# Editing a nanobody against a bacterial nuclease

The target is a nuclease from a Gammaproteobacteria bacterium: MLAKSIYKIEAVKNIYSGDDLILLLDLGHDGLYRLTRCRLVGVDAPSTFNNDNEEAINLKNFVSKALNSSSDAYVEVSSYLNNSWLVTLYTKDKETQAYISLNQVLINNGYVFNKRPR

The starting nanobody, numbered sequentially like the target: QVQLQESGGGLVQAGGSLRLSCAASGISTSYYAMAWYRQTPGKQRERIAIINVAGYTRYVDSVKGRFTISRDDAKNTMYLQMNSLIPEDTAVYYCNLLDTRGDGGVDFWGRGTQVTVSS

Predicted complex (target, then binder):
Amino acid sequence: MLAKSIYKIEAVKNIYSGDDLILLLDLGHDGLYRLTRCRLVGVDAPSTFNNDNEEAINLKNFVSKALNSSSDAYVEVSSYLNNSWLVTLYTKDKETQAYISLNQVLINNGYVFNKRPR
Amino acid sequence: QVQLQESGGGLVQAGGSLRLSCAASGISTSYYAMAWYRQTPGKQRERIAIINVAGYTRYVDSVKGRFTISRDDAKNTMYLQMNSLIPEDTAVYYCNLLDTRGDGGVDFWGRGTQVTVSS
């Protein structure tokens, strides 16, 4: 019996854009991990499909750096869809030692649906 | 303790240039949109340039093409390159880390640096 919605991030396997990633998630049963495509709920990041979109690439790199420099990161799942999980991504801020929602950081920087980047 | 320290202000002749710096300590700038404001006596503080976490920039019309905001998060520092200065640019310039974390925290502000442009 389970209702767990919070999973530790074991590894970042790929980052396609600021809101579209593949993560290795720790399912909480020693040695049981899931390679999971994750989309950040509430976030609309610009596509990196066109390599001359510097903003999209910079945003992708921001998310990558935040995950790679954090000593602790996890997801909270909002929806378990067939092709991807909709998640809130949390990282530990190295300066303040507080957990920060990367979703909220991106939202507050203008990466929301029906809105231009700020 | 979070501190922002502006530097690079001073007196300059019209047509000249200055580069302002804002160094942050006690906080990582990488999670924040950052901005420059300026204030002349008797007026409200005006945001003149902003740069978000992805490097996207916006400027008020009065400084477009003359001022350039940039960031170096590895050094926890933001810059404002000010070219083609005019006497109307005379003001106290403040750096600001905007509360982009959404946790009910406060904006962080520097103490300001004076820029004076003489005719």

Every structure and outcome here is a computer prediction, not a measurement.

Round 1. T100Y edits the binder's CDR3, where threonine rests against the target's N108 and hydrogen-bonds to it through its own backbone. In this variant, the predicted bond with the target is stronger than in the starting design. Tyrosine keeps both interactions and reaches target Q104, although binder Y31 loses target L102. The ring probably helps by covering more of this polar helix. T100Y becomes the parent, the design that subsequent edits build on.

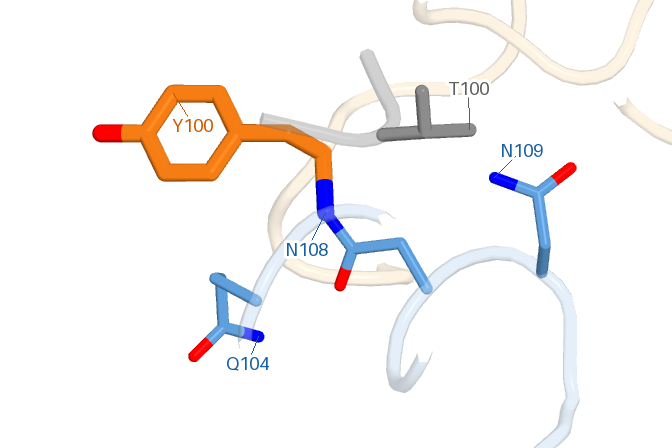
T100Y, with the old side chain in gray, the new one in orange, and target Q104, N108 and N109 in blue. The close-ups each come from a single predicted structure, whose polar contacts are dashed; the text follows the consensus of the predictions, so the two can differ.

Round 2. N52T+R58D+R101T replaces three polar binder residues. N52 hydrogen-bonds to target Y111 and the backbone of N109, R58 leans on target R118, and R101's backbone bonds to target N108. According to the prediction, the variant binds worse than the parent. The model cannot place it reliably. Losing N52's hydrogen bonds is a plausible cause, but the edits cannot be separated here.

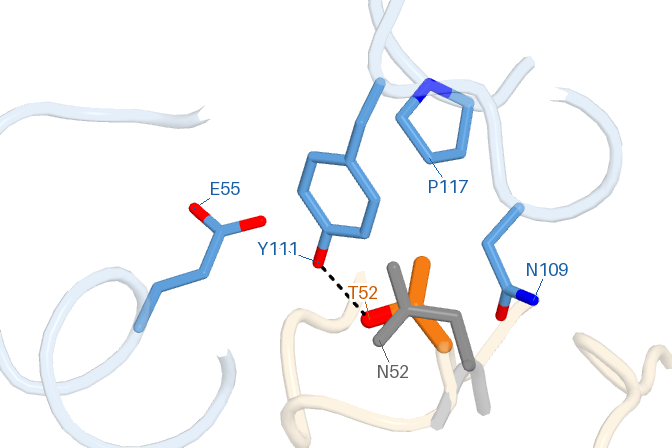
N52T beside target E55, N109, Y111 and P117.

Round 3. In Y31Q+I50R+Y56D, the binder gives up Y31, which lies against target F62, D93, I100 and V105, and Y56, which meets target E55. I50 has no consistent partner. Predicted binding worsens sharply, and the binder's placement becomes uncertain. Removing a ring from a largely hydrophobic patch could be responsible, as could putting an acid near E55 or adding a charge at 50.

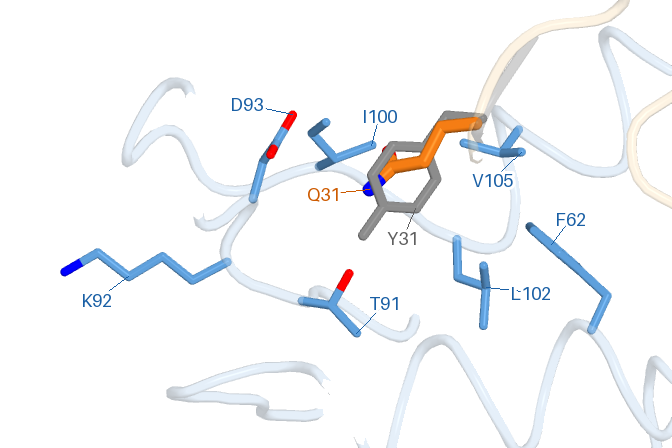
Y31Q among target residues including F62, D93, I100 and V105.

Round 4. Y56S on its own trims the CDR2 ring that sits against target E55. The modelled bond is about as strong as in the parent. Serine only grazes E55, which suggests the ring was contributing little. The parent stays unchanged.

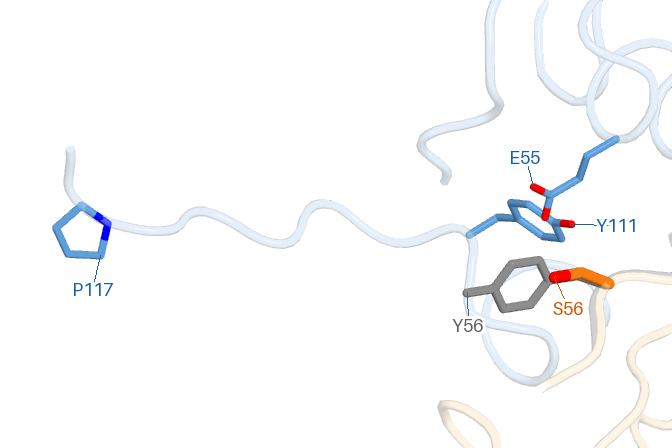
Y56S near target E55, Y111 and P117.

Round 5. V53I+Y56S+Y100T repeats that trim, removes the tyrosine touching target Q104 and N108, and enlarges V53. That valine contacts target F62 and N109 and bonds to N109 through its backbone. The prediction has this variant binding far better than the parent. I53 keeps those contacts and adds target L59. Binder R101 gains a salt bridge to target D93, while Y31 lets go of D93 and V105. A fuller hydrophobic fit at 53 is an appealing explanation, since Y56S alone was neutral, but V53I is not isolated. All three edits carry forward.

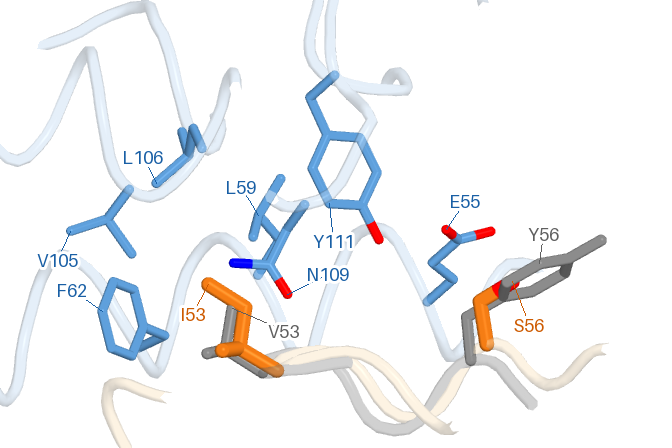
V53I and Y56S, with target residues including E55, L59, F62 and N109.

Round 6. N52T now appears alone, replacing the asparagine that nestles against target N109 and Y111 and hydrogen-bonds to both. Predicted binding worsens steeply, and no dependable complex emerges. Threonine is polar too, but its shorter, branched side chain probably cannot reproduce the amide's bonds. This edit may also explain round 2.

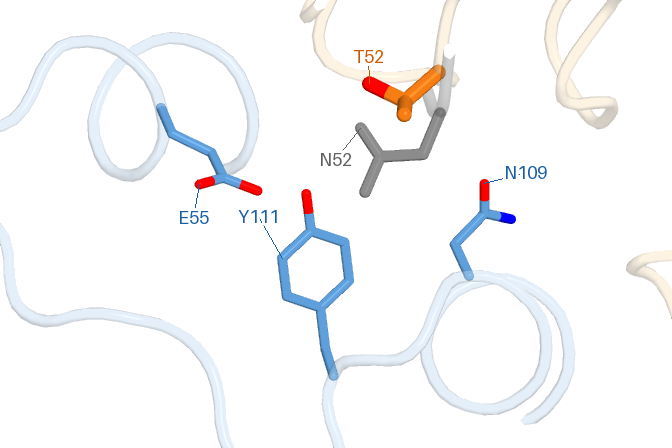
N52T next to target E55, N109 and Y111.

Round 7. I53L swaps in an isomer for the isoleucine touching target L59, F62 and N109. The computed bond is about as strong as the parent's. Leucine retains F62, N109 and the backbone hydrogen bond but misses L59, so that contact alone seems unlikely to explain round 5. The parent keeps isoleucine.

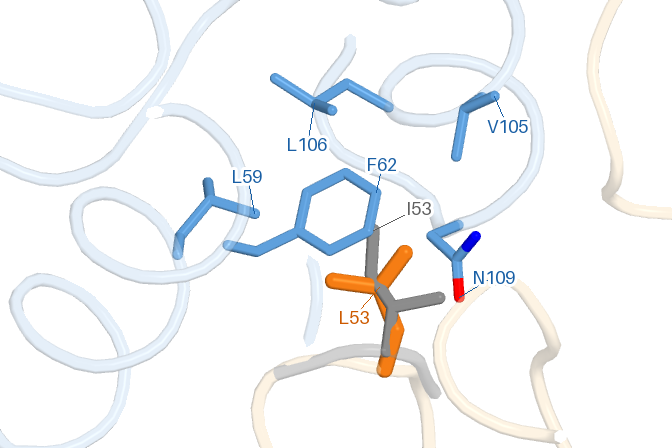
I53L with target L59, F62, V105, L106 and N109.

Round 8. Y31T+I53V+R101N shrinks three binder side chains. Y31 touches target F62 and I100, and I53 touches L59, F62 and N109. R101 pairs with target D93, hydrogen-bonds to T96 and lies along I100. According to the prediction, the variant binds far worse than the parent. The binder shifts: T31 meets target V105 and N109, V53 loses L59, and N101 merely brushes N108. Reduced hydrophobic cover and the missing salt bridge may both matter.

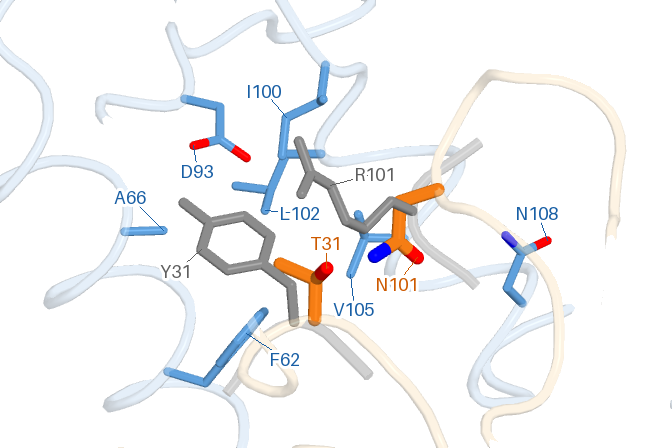
R101N and Y31T, with target residues including F62, D93, I100, V105 and N108.

Round 9. T100V exchanges a hydroxyl for a methyl on the binder residue that touches and backbone-bonds to target N108. Modelled binding worsens greatly. Valine makes no lasting contact, and neighboring R101 loses target D93 and I100, though Y31 regains D93. Threonine and tyrosine both carry a hydroxyl, so some polarity may help seat this loop.

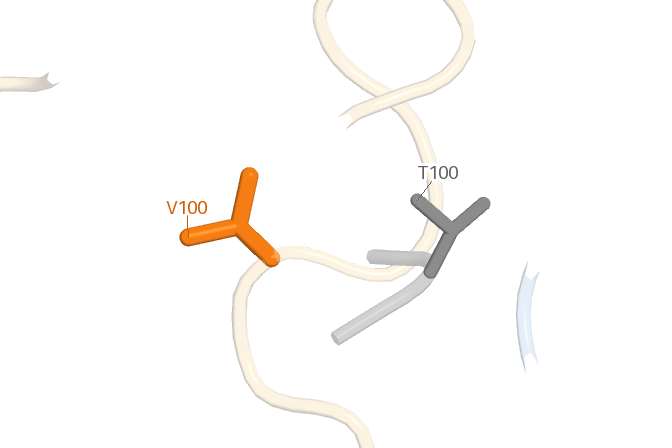
T100V, with the old binder laid onto the new pose and no target residue near enough to draw.

Round 10. G102P replaces a CDR3 glycine that only skims target Q104 and N108. In this variant, the expected bond is far weaker than in the parent. Proline presses against Q104, and binder Y31 picks up target D93, so the new contacts do not explain the drop. Proline restricts the backbone and lacks an amide hydrogen, either of which might disturb the loop.

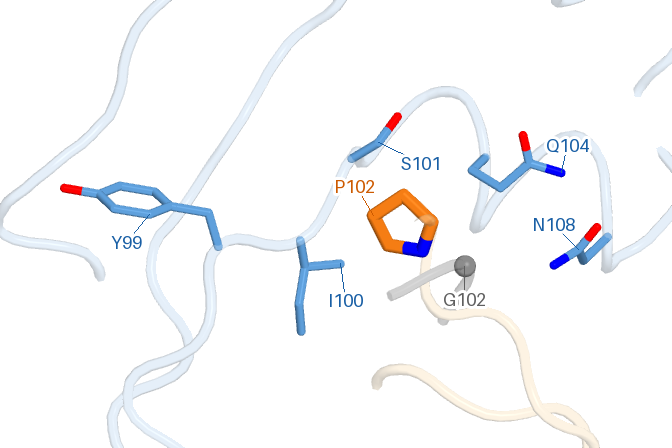
G102P near target residues including I100, Q104 and N108.

Round 11. G26K adds a positive charge in CDR1, where glycine has only a glancing contact with target E95. The variant is predicted to bind much as the parent does. Lysine stays just as peripheral and forms no salt bridge, probably because it is too far out to pair steadily. The edit is not kept.

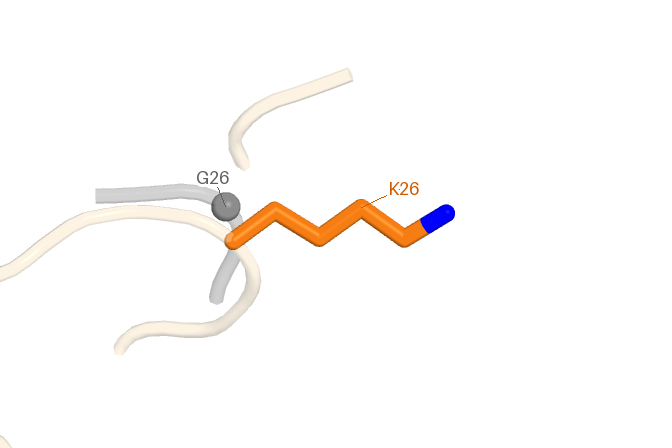
G26K, with no target residue close enough to draw.

Round 12. S30M+N52S+A54Y alters binder S30, which brushes target F62, and N52, with its bonds to target N109 and Y111. It also enlarges A54, which sits against target L59 and Y111 and backbone-bonds to N58. Computed binding worsens dramatically, leaving no trustworthy pose. Serine may lack asparagine's reach, and tyrosine may crowd alanine's niche, but no edit can be singled out.

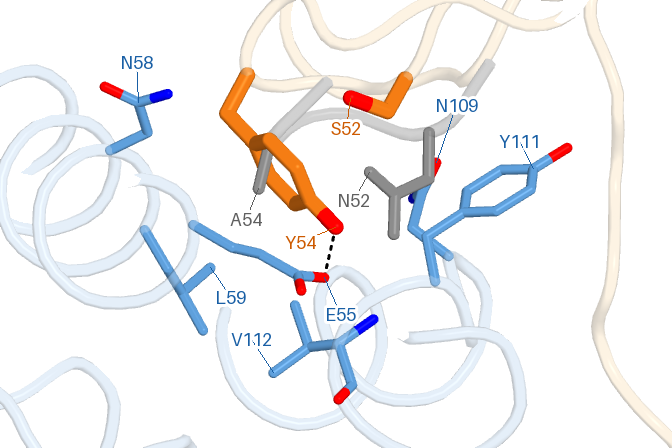
A54Y and N52S, with target residues including N58, L59, N109 and Y111.

Round 13. S28K+I53H+S56N changes binder S28, whose backbone bonds to target E95, and I53, in the patch formed by L59, F62 and N109. S56 only lightly meets target E55 and Y111. The predicted bond is far weaker than in the parent, and the model finds no convincing arrangement. Polar histidine may suit the patch poorly compared with valine, leucine or isoleucine, though the other edits could contribute.

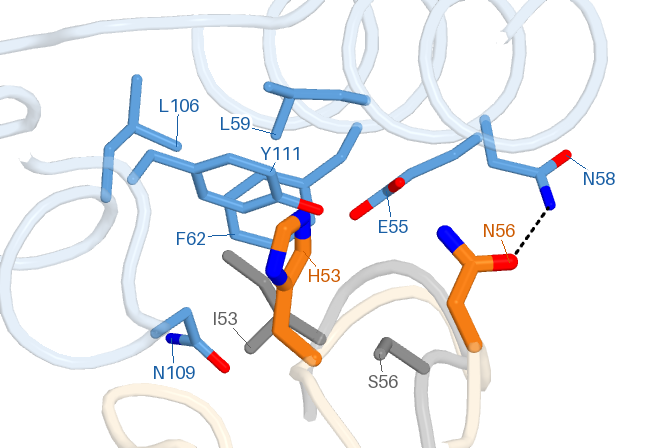
I53H and S56N, with target residues including E55, L59, F62 and N109.

Round 14. I50M+A54T+G102S edits binder I50, which has no regular partner, A54, against target N58, L59 and Y111, and G102, on the fringe of Q104 and N108. According to the prediction, it binds far worse than the parent. M50 stays uninvolved and S102 grazes target R116. T54 touches N58 and L59 but lacks the backbone bond, N52 loses its hydrogen bonds, and I53 loses L59. Binder S28 and Y31 gain target D93, evidently too little to compensate. The branched threonine may lever CDR2 out of place, though it is not tested alone.

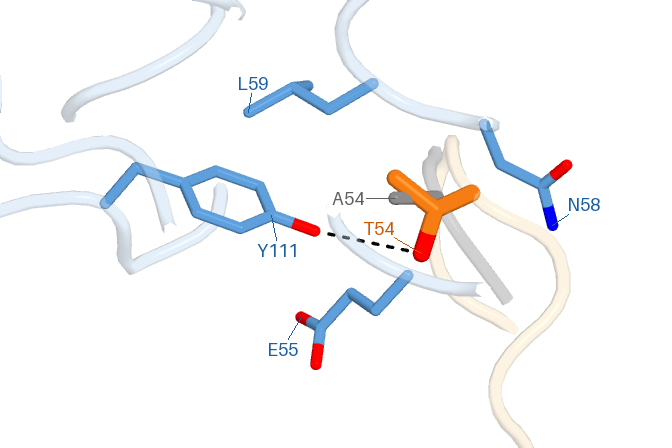
A54T beside target E55, N58, L59 and Y111.

Round 15. T100I puts a larger, nonpolar side chain in place of the threonine held against target N108. Predicted binding worsens severely, with no reliable placement. Size alone is an unlikely reason, since tyrosine fit in an earlier parent. As with valine, a branched, purely hydrophobic residue seems ill suited here.

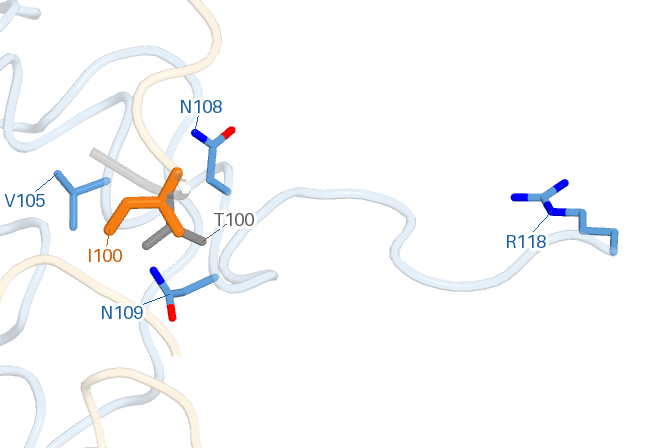
T100I with target V105, N108, N109 and R118.

Round 16. G102F adds a ring where glycine lightly touches target Q104 and N108. In this variant, the modelled bond is stronger than in the parent. F102 lies against target I100 and hydrogen-bonds to N108 through its backbone. Binder Y31 also gains target V105, S56 settles against E55, and T100 reaches N109. Phenylalanine probably helps by covering a hydrophobic surface without proline's backbone constraints. The edit is kept.

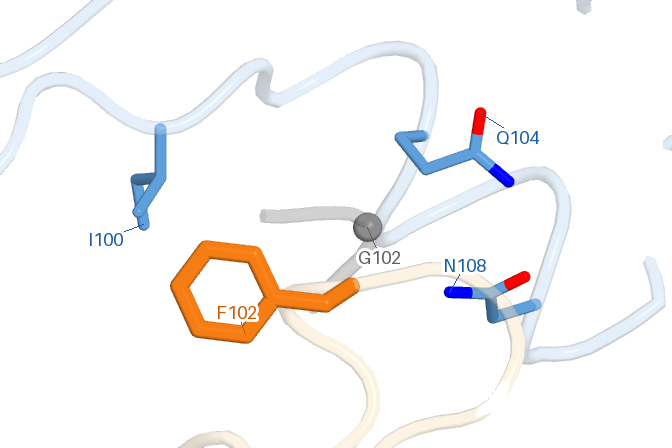
G102F with target I100, Q104 and N108.

The best design is V53I+Y56S+G102F, predicted to bind far better than the start and with a confidently modelled interface: QVQLQESGGGLVQAGGSLRLSCAASGISTSYYAMAWYRQTPGKQRERIAIINIAGSTRYVDSVKGRFTISRDDAKNTMYLQMNSLIPEDTAVYYCNLLDTRFDGGVDFWGRGTQVTVSS

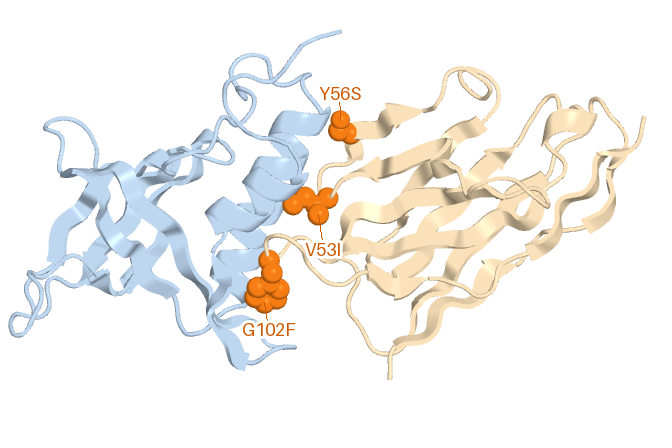
The final complex, with the target in pale blue, the binder in pale orange, and side chains that differ from the start as orange spheres.

For this target, the predictions favor hydrophobic cover anchored by well-placed polar bonds. The binder's Y31, an isoleucine or leucine at 53, and F102 together cover the surface around target F62, I100 and V105. N52 supplies an amide for target N109 and Y111, while T100 holds the loop against N108 and N109, a position where tyrosine also fit. Keeping a small A54 against target N58 and L59 and a positive R101 for D93 and E95 looks sensible, although these two, like Y31, were only changed alongside other edits. Binder position 26 tolerates lysine, and 56 needs no more than serine.

The predictions most clearly disfavor threonine at binder position 52, valine or isoleucine at 100, and proline at 102. More tentatively, they argue against a polar residue at 53, extra bulk at 54, or removing the ring at 31.